Biochemist: A glutamate sits on a strand at this site, with loops around it. The target sequence comes from an Actinomycetes protein kinase, and the binder is a helical minibinder of 93 residues.

The target is: MKTVIGARIGMSLLVTVMGLATFAPHAAANPYSGADDAHVQFFRSPTGNIQCEINFGRAGAESLPDGVYCMSQQPLQSVQIRADGSLTDVCTGPTCGSDGPTDQGVLAYGQSATLGPFTCLSEESGMTCTANGRGFEISTAGIFAV

The starting binder is: MSLEERLAEELRRLGFSDEEVREFLRLIREAARELIKSRGDEREREFVRRYARRVLKQKLREANGGGPIDEEKIDEILRIAFRIIDALIAAAQ

Computed backbone of the complex, before any changes:
């Protein structure tokens, strides 16, 4: 039977090791569980309040332009960016919303999704999506340019 | 009257200009072309249908000046749009 004495020594060493490990980088390859192909990624925030879709690389299809689309339920709002990072279609109010994908995974806090020039980072504070150094943050506080 | 003529009249009642009606119909035809190209790939078809629905719905909001729109009216118009898309797909076979 192991004794309590060993646990106290382990606590001291754990604190030191944990301090060094806390600055490990986010894993860039933590894909969400959902539909994924060469041209689209779907994902939601862990609470489900924010849903996003990245589209990139569909040649010649004007009905399927490159961009990131995100919406939230609380508050009802939505926003898009294009490949240059410019905001389009900023919407707030009861008419803002879209059918989400039926097969979308969770982008865990601290993880990112990347497709082409687009990157979305999921955080407890909200979802931040950028292209070309510009974009938006969407959260319960609203939509803000970044 | 044809489904396209019916849709155009519904859009004009919502305040669409002639150019906005033409653009809406053009997007419907592009969605049909993408769905024809994705025949046999059901996952791709689901994505194209969902994306087309979002784009068309956004056009309905833009034309109405961003004001409150009856969700049932939006759904009715989108139903007509997708009947046109399905007819275009069927005609291509």
């Amino acid at each position: 039977m192991k004794t309590v004495i060993g646990a106290r020594i382990g606590m001291s060493l754990l604190v030191t090791v944990m301090g060094l490990a806390t600055f490990a980088p986010h894993a860039a390859a933590n894909p969400y569980s959902g539909a994924d192909d060469a041209h689209v990624q779907f994902f939601r925030s862990p609470t489900g309040n924010i849903q996003c879709e990245i589209n990139f690389g569909r040649a010649g299809a004007e009905s399927l332009p490159d961009g990131v689309y995100c919406m939230s339920q609380q508050p009802l709002q939505s926003v898009q960016i294009r490949a240059d990072g410019s905001l389009t279609d900023v919407c707030t109010g009861p008419t803002c919303g879209s059918d989400g994908p039926t097969d979308q995974g969770v982008l865990a806090y601290g993880q990112s999704a990347t497709l082409g020039p687009f990157t979305c980072l999921s955080e407890e504070s909200g979802m931040t999506c950028t292209a070309n150094g510009r974009g938006f943050e969407i959260s319960t506080a609203g939509i803000f340019a970044v | 009257m044809s489904l396209e003529e019916r849709l155009a009249e519904e859009l004009r009642r919502l305040g669409f200009s002639d150019e906005e009606v033409r653009e809406f119909l053009r997007l419907i035809r592009e969605a049909a072309r993408e769905l024809i190209k994705s025949r046999g790939d059901e996952r791709e078809r689901e994505f194209v249908r969902r994306y087309a629905r979002r784009v068309l719905k956004q056009k309905l909001r833009e034309a109405n000046g961003g004001g409150p729109i009856d969700e049932e009216k939006i759904d009715e118009i989108l139903r007509i749009a997708f009947r046109i898309i399905d007819a275009l797909i069927a005609a291509a076979q």

How do they meet?

Structural biologist: Mainly through the binder's helix 3, which reaches that glutamate, target Glu53, while helix 2 lies by the loop carrying target Leu64. Every structure and binding change I describe is a computational prediction, not a measurement.

Biochemist: What does p.Arg54Tyr do in the binder's helix 3?

Structural biologist: Predicted binding is reduced. The arginine forms a salt bridge with target Glu53 and rests against target Tyr69 and Ser98. The mutant cannot be placed reliably, but tyrosine lacks the positive charge for that bridge, a likely cause.

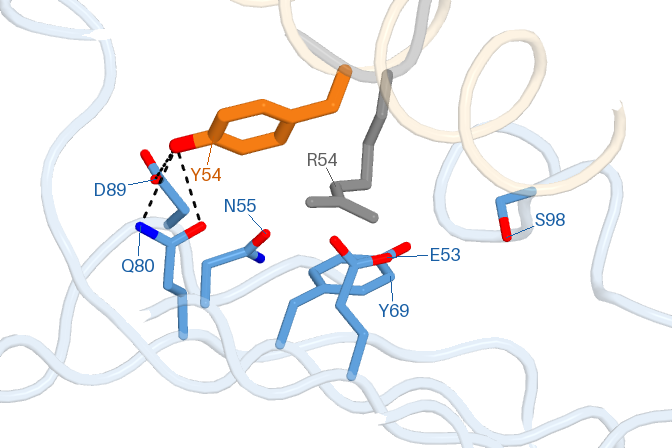
Binder p.Arg54Tyr near target Glu53, Tyr69 and Ser98, with the old side chain gray, the new one orange and target residues blue. Only one of the repeated predictions is pictured each time, with dashes for its possible hydrogen bonds; the text goes by what most predictions agree on, which may be fewer bonds.

Biochemist: And p.Arg43Lys with p.Tyr51Asn, in the same helix?

Structural biologist: The modelled interaction gets weaker, so the starting design remains the parent sequence. There, binder Arg43 touches target Ala35, while binder Tyr51 lies along target Ser63, Leu64 and Pro65, hydrogen bonding to the proline's backbone. Losing the ring may cost that fit, though the mutant's placement is uncertain and the mutations come together.

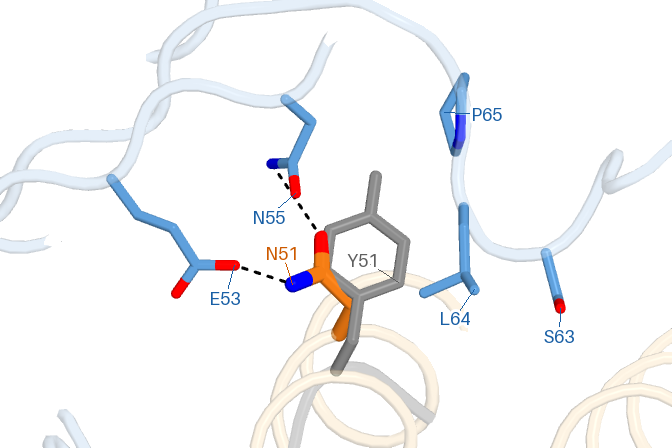
Binder p.Tyr51Asn with target Glu53, Ser63, Leu64 and Pro65.

Biochemist: What about p.Val55Leu, also in helix 3?

Structural biologist: Predicted binding is improved. Valine only grazes target Ser63, whereas leucine settles against target Leu64 and Pro65. Its longer nonpolar side chain seems to reach a hydrophobic patch, outweighing the lost contact between binder Arg43 and target Ala35. This becomes the parent sequence.

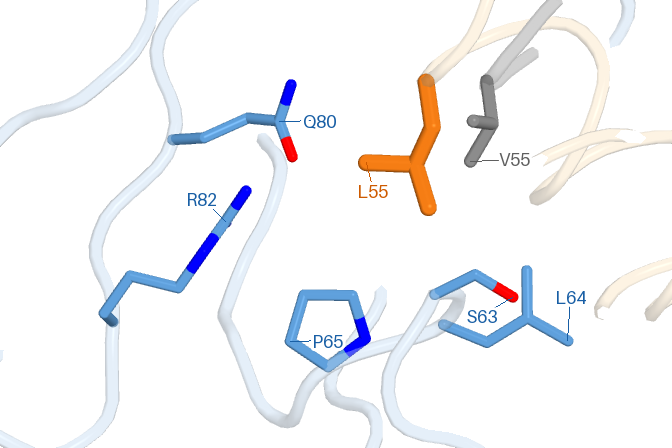
Binder p.Val55Leu with target Ser63, Leu64 and Pro65.

Biochemist: How does p.Glu34Lys in helix 2 fare with p.Arg54Lys?

Structural biologist: The modelled interface deteriorates sharply. In the parent sequence, Glu34 touches target Leu64, and Arg54 engages target Glu53 and Tyr69. No dependable arrangement emerges for the mutant. Lysine keeps arginine's charge but lacks its broad hydrogen-bonding group, which may matter, as may the charge reversal at binder position 34.

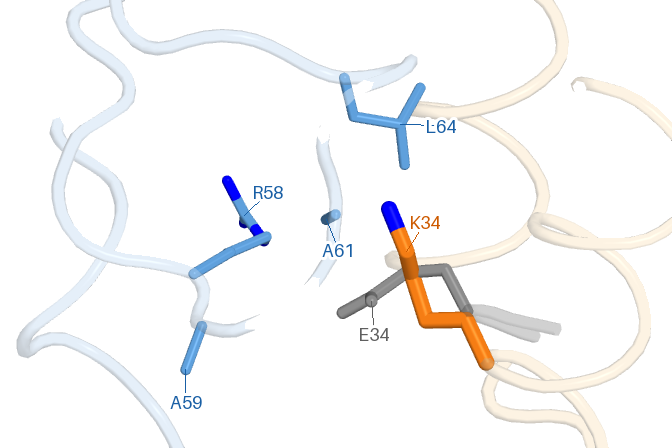
Binder p.Glu34Lys, laid onto the parent's pose, with target Arg58, Ala61 and Leu64.

Biochemist: What follows from p.Glu62Lys in helix 3?

Structural biologist: Predicted binding is essentially unchanged. The glutamate skims target Thr88, and the lysine meets target Asp89. The charges are complementary, but no salt bridge appears, and the mutation is not kept.

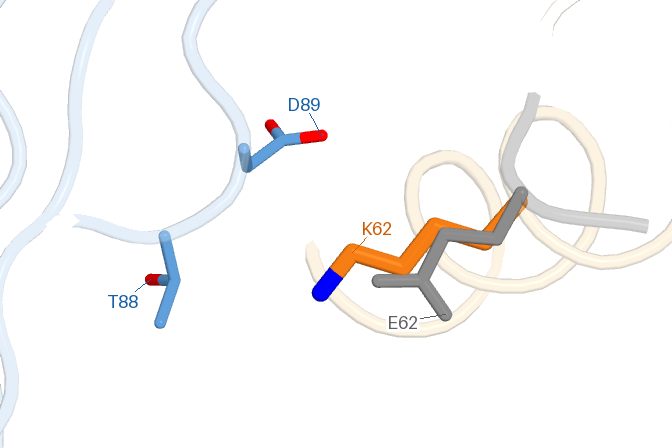
Binder p.Glu62Lys with target Thr88 and Asp89.

Biochemist: Take p.Glu30Thr in helix 2, with p.Glu44Ile and p.Arg50Ile in helix 3.

Structural biologist: That weakens the modelled interaction. Binder Glu30 originally touches target Ser63, while binder Glu44 and Arg50 form salt bridges with target Arg58 and Glu53, respectively. Isoleucine can supply neither bridge. That is a plausible explanation, although the mutant's contacts are unresolved and no mutation is isolated.

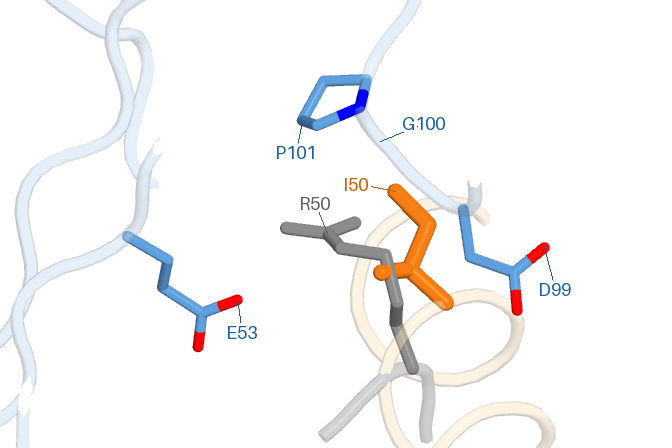
Binder p.Arg50Ile with target Glu53, Asp99, Gly100 and Pro101.

Biochemist: And p.Val48Leu with p.Arg50Lys, both in helix 3?

Structural biologist: Predicted binding is greatly reduced. In the parent sequence, Val48 just brushes target Leu64, while Arg50 pairs with target Glu53 and lies along target Asp99 to Pro101. The mutant has no trustworthy placement. Charge alone may be insufficient at binder position 50, or the larger leucine may crowd its surroundings.

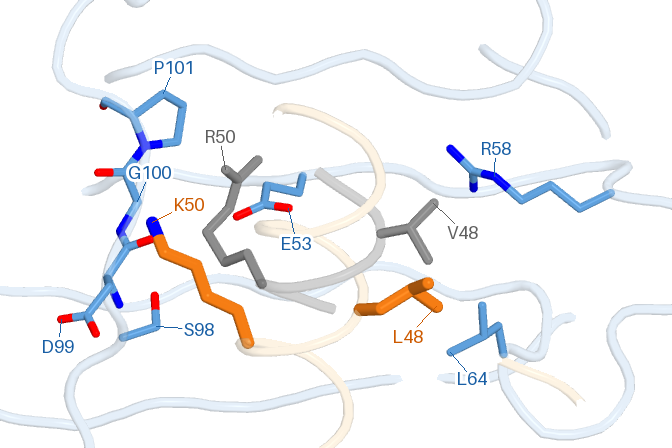
Binder p.Arg50Lys and p.Val48Leu, laid onto the parent's pose, with target Glu53, Leu64 and Asp99.

Biochemist: What does p.Lys57Ala do, further along helix 3?

Structural biologist: The modelled interaction gets much weaker. The lysine makes only glancing contact with target Thr95 and Gly97, and the mutant cannot be positioned with confidence. Such light contacts do not explain so large a loss.

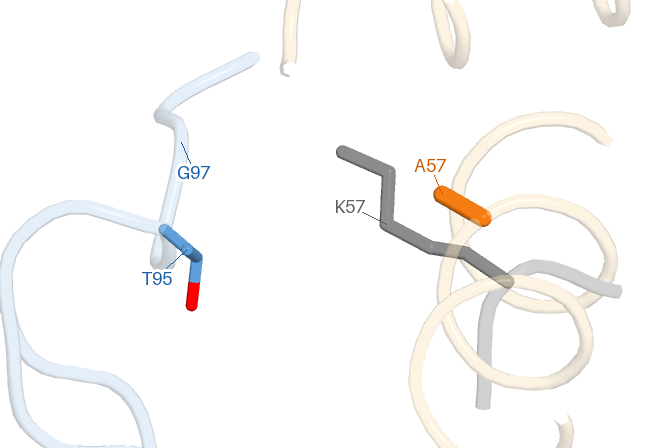
Binder p.Lys57Ala with target Thr95 and Gly97.

Biochemist: Suppose p.Glu34Leu is combined with p.Arg43Lys and p.Tyr51Asn?

Structural biologist: Predicted binding is greatly improved, and all three enter the parent sequence. Binder Leu34 covers target Ala61 as well as Leu64, a nonpolar surface that should suit leucine better than glutamate. Binder Asn51 trades the tyrosine's contacts with target Asn55, Leu64 and Pro65 for a hydrogen bond to target Glu53, while binder Lys43 stays peripheral. Binder Arg50 settles against target Glu53 and leaves target Pro101, and binder Phe47 leaves target Val40.

The mutations at 43 and 51 are unfavorable in the starting design, so their effect may depend on binder Leu34 or Leu55, or Leu34 may simply outweigh them.

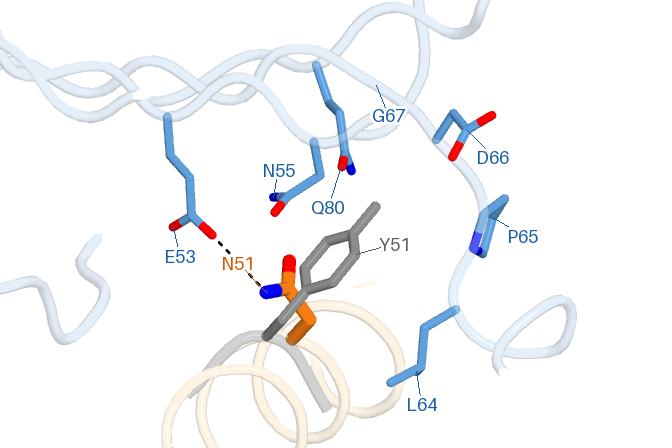
Binder p.Tyr51Asn with target Glu53, Asn55, Leu64 and Pro65.

Biochemist: What about p.Leu34Glu, with p.Glu9Arg in helix 1 and p.Gly40Lys in a loop?

Structural biologist: The modelled interface deteriorates severely. Binder Glu34 keeps contact with target Ala61 but loses target Leu64, as does binder Phe47, and binder Arg61 loses its hydrogen bond to the target Thr95 backbone. Binder positions 9 and 40 make no lasting target contact, which points to the leucine's removal, though they could affect the fold.

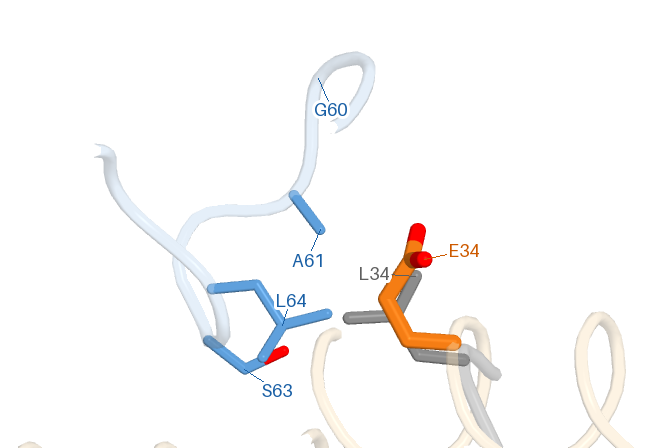
Binder p.Leu34Glu with target Ala61 and Leu64.

Biochemist: And p.Gln58Lys in helix 3?

Structural biologist: The modelled interaction holds about level, so the parent sequence stays. Either side chain rests against target Asp89, and the added charge yields no salt bridge. Binder Lys57 gains contact with target Thr95 while binder Arg61 loses its hydrogen bond there, perhaps an even trade.

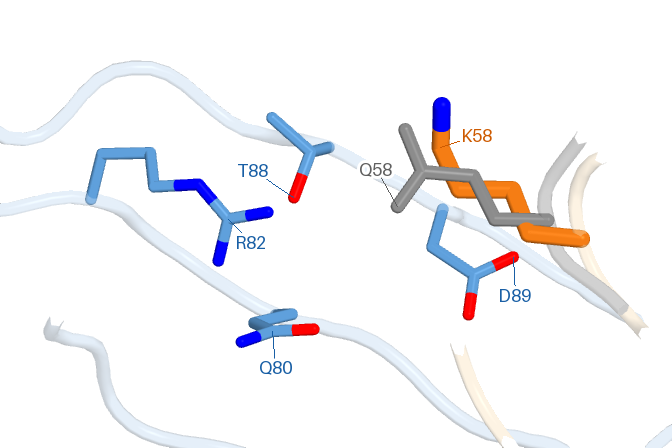
Binder p.Gln58Lys with target Arg82 and Asp89.

Biochemist: What if p.Gln58Lys comes with p.Lys37Leu in helix 2 and p.Phe47Arg in helix 3?

Structural biologist: There is a large reduction in predicted binding. Binder Phe47 sits against target Asn55, Arg58 and Leu64, but its replacement meets target Val40 instead, possibly repelled by the target's arginine. Binder position 37 loses its faint contact with target Ala59 and Gly60, and binder Lys58 approaches the like charge of target Arg82. I suspect the lost ring, but the effects are not separated.

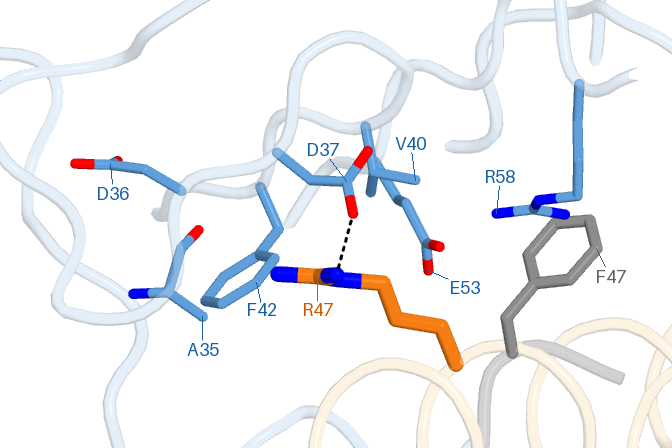
Binder p.Phe47Arg with target Val40, Phe42 and Arg58.

Biochemist: How does p.Ile74Met fare in helix 4?

Structural biologist: The modelled interaction gets stronger, and the mutation is kept. Both side chains touch target Thr95, but flexible, unbranched methionine may fit it better. Elsewhere, binder Asn51 gains contact with target Leu64, and binder Arg53 with target Asp99.

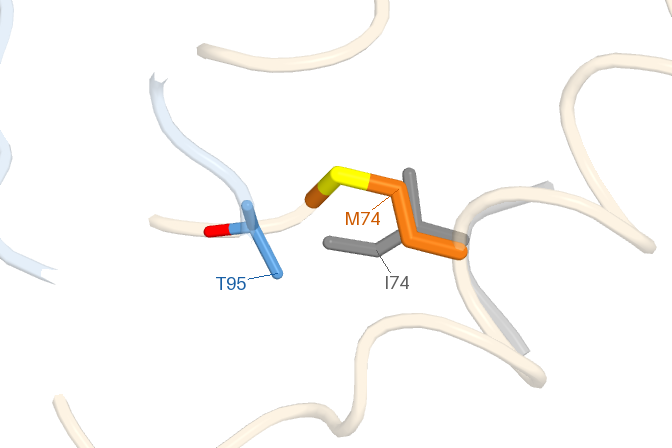
Binder p.Ile74Met with target Thr95.

Biochemist: And p.Leu14Val in helix 1 with p.Ala52Ser in helix 3?

Structural biologist: The modelled interface improves, giving a new parent sequence. Binder position 14 has no persistent target contact, and position 52 only brushes target Leu64, before and after. Binder Arg54 gains contact with target Ser98, while binder Arg53 loses its salt bridge to target Asp99. These contacts do not clearly explain the gain; a shift in helix packing is possible.

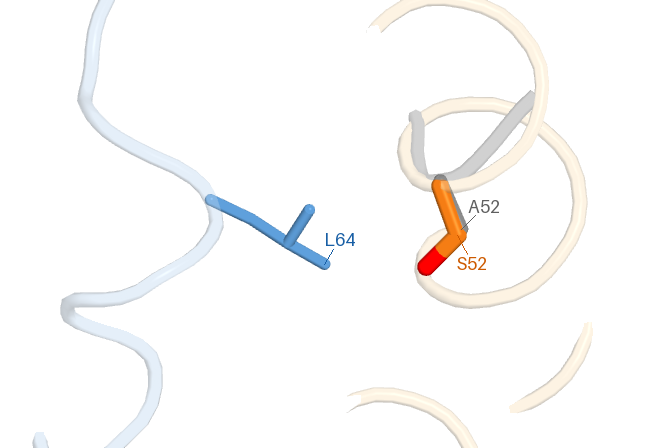
Binder p.Ala52Ser with target Leu64.

Biochemist: What do p.Lys37Ser and p.Phe47Gln do together?

Structural biologist: They reduce predicted binding. Binder Ser37 loses the lysine's light touch on the target loop. Binder Gln47 hydrogen bonds to target Asn55 and meets target Val40 and Leu64, but leaves target Arg58. Target Glu62 gains a salt bridge with binder Arg26, yet also nears the like-charged binder Glu23. New polar contacts may not repay the lost aromatic surface, though either mutation could contribute.

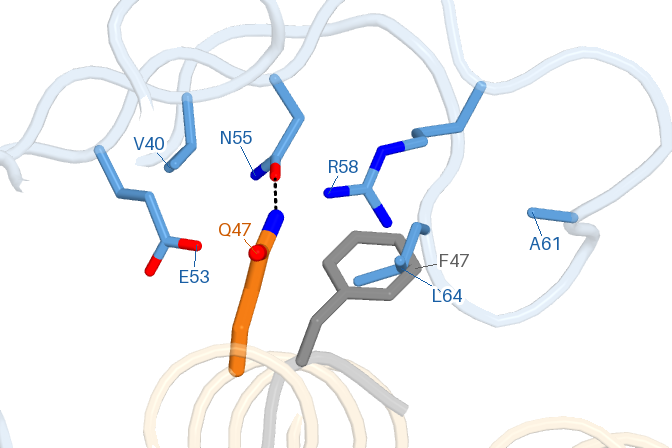
Binder p.Phe47Gln with target Val40, Asn55, Arg58 and Leu64.

Biochemist: Consider p.Ala31Tyr, p.Leu60Val and p.Glu71Pro, in helices 2, 3 and 4.

Structural biologist: Predicted binding is about the same, and none is kept. Binder Tyr31 newly reaches target Ser63 and Leu64, hydrogen bonding to the serine's backbone. Binder Pro71 retains target Pro94 and adds Thr95, while binder position 60 stays off the interface. Binder Glu30, Leu34 and Asn51 lose contacts with the target's Leu64 loop, which may cancel the gains.

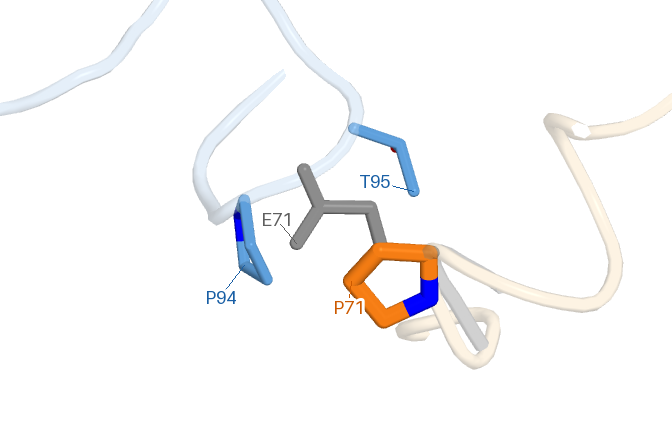
Binder p.Glu71Pro with target Pro94 and Thr95.

Biochemist: And p.Glu71Pro alone?

Structural biologist: It leaves predicted binding effectively unchanged. Proline again adds target Thr95 to the contact with target Pro94. Binder Arg53 regains its bridge to target Asp99, but binder Arg54 loses its hydrogen bond to target Ser98, so contacts appear merely redistributed.

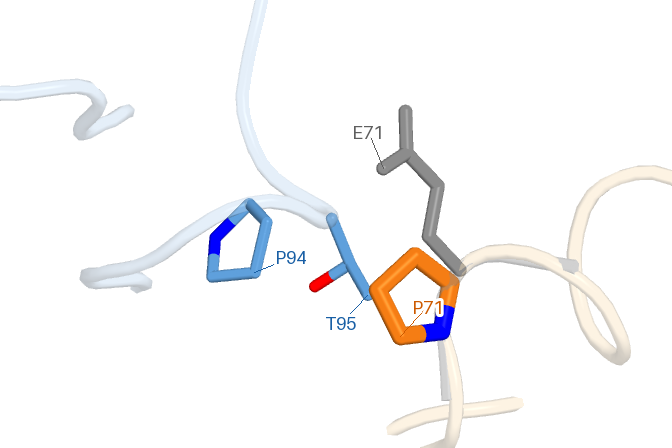
Binder p.Glu71Pro beside target Pro94 and Thr95.

Biochemist: What about p.Ala31Tyr and p.Glu71Pro with p.Arg79Glu in helix 4?

Structural biologist: The modelled interaction is about as strong as before, so the parent sequence stands. Binder Tyr31 meets target Ser63 and Leu64, apparently at the expense of binder Glu30 and Asn51, which lose those contacts. Binder Pro71 again reaches target Thr95, and binder position 79 has no steady target partner with either charge.

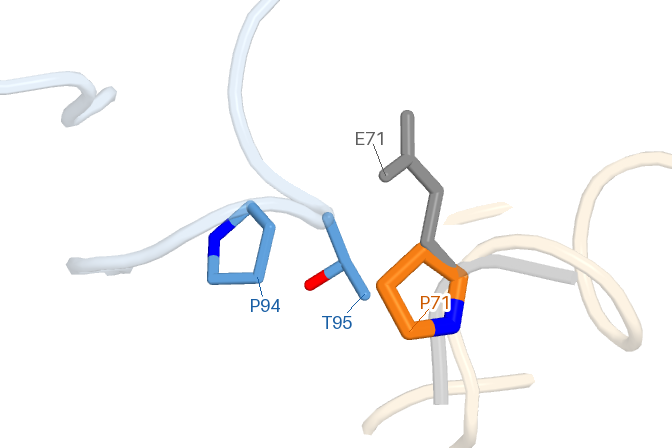
Target Pro94 and Thr95 alongside binder p.Glu71Pro.

Biochemist: Which design comes out best overall?

Structural biologist: The one carrying p.Leu14Val, p.Glu34Leu, p.Arg43Lys, p.Tyr51Asn, p.Ala52Ser, p.Val55Leu and p.Ile74Met. Its predicted binding is greatly improved over the start, and its interface is modelled with confidence.

Its sequence is: MSLEERLAEELRRVGFSDEEVREFLRLIREAARLLIKSRGDEKEREFVRRNSRRLLKQKLREANGGGPIDEEKMDEILRIAFRIIDALIAAAQ

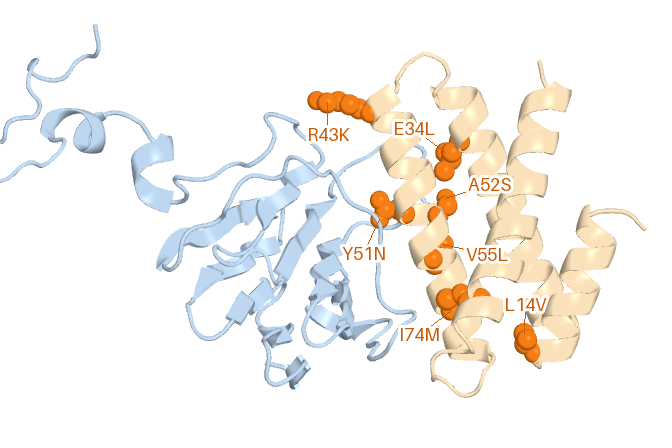
The whole final complex, with the target pale blue, the binder pale orange and side chains that differ from the start as orange spheres.

Biochemist: So what does this target want from a binder?

Structural biologist: The predictions favor a polar cluster around target Glu53, with salt bridges from binder Arg50 and Arg54 and a hydrogen bond from binder Asn51. Beside it, they favor nonpolar cover for target Leu64 from binder Leu34, Phe47 and Val48. Leucine at binder position 55 helps when introduced, although it is not among the final contacts.

Around these, binder Glu44 pairs with target Arg58, and binder Arg61 with target Asp89. Binder Lys57 hydrogen bonds to the backbone of target Thr95 and Gly97 in the final model, which may explain why alanine serves so poorly. Methionine is preferred to isoleucine at binder position 74, against the same loop.

The predictions argue against removing binder Arg54 or Lys57. On the evidence of combined mutations, they also disfavor lysine in place of either central arginine, charge at binder position 34, and polar replacements for binder Phe47. Extra contacts from binder positions 31, 62 and 71 bring no clear predicted gain.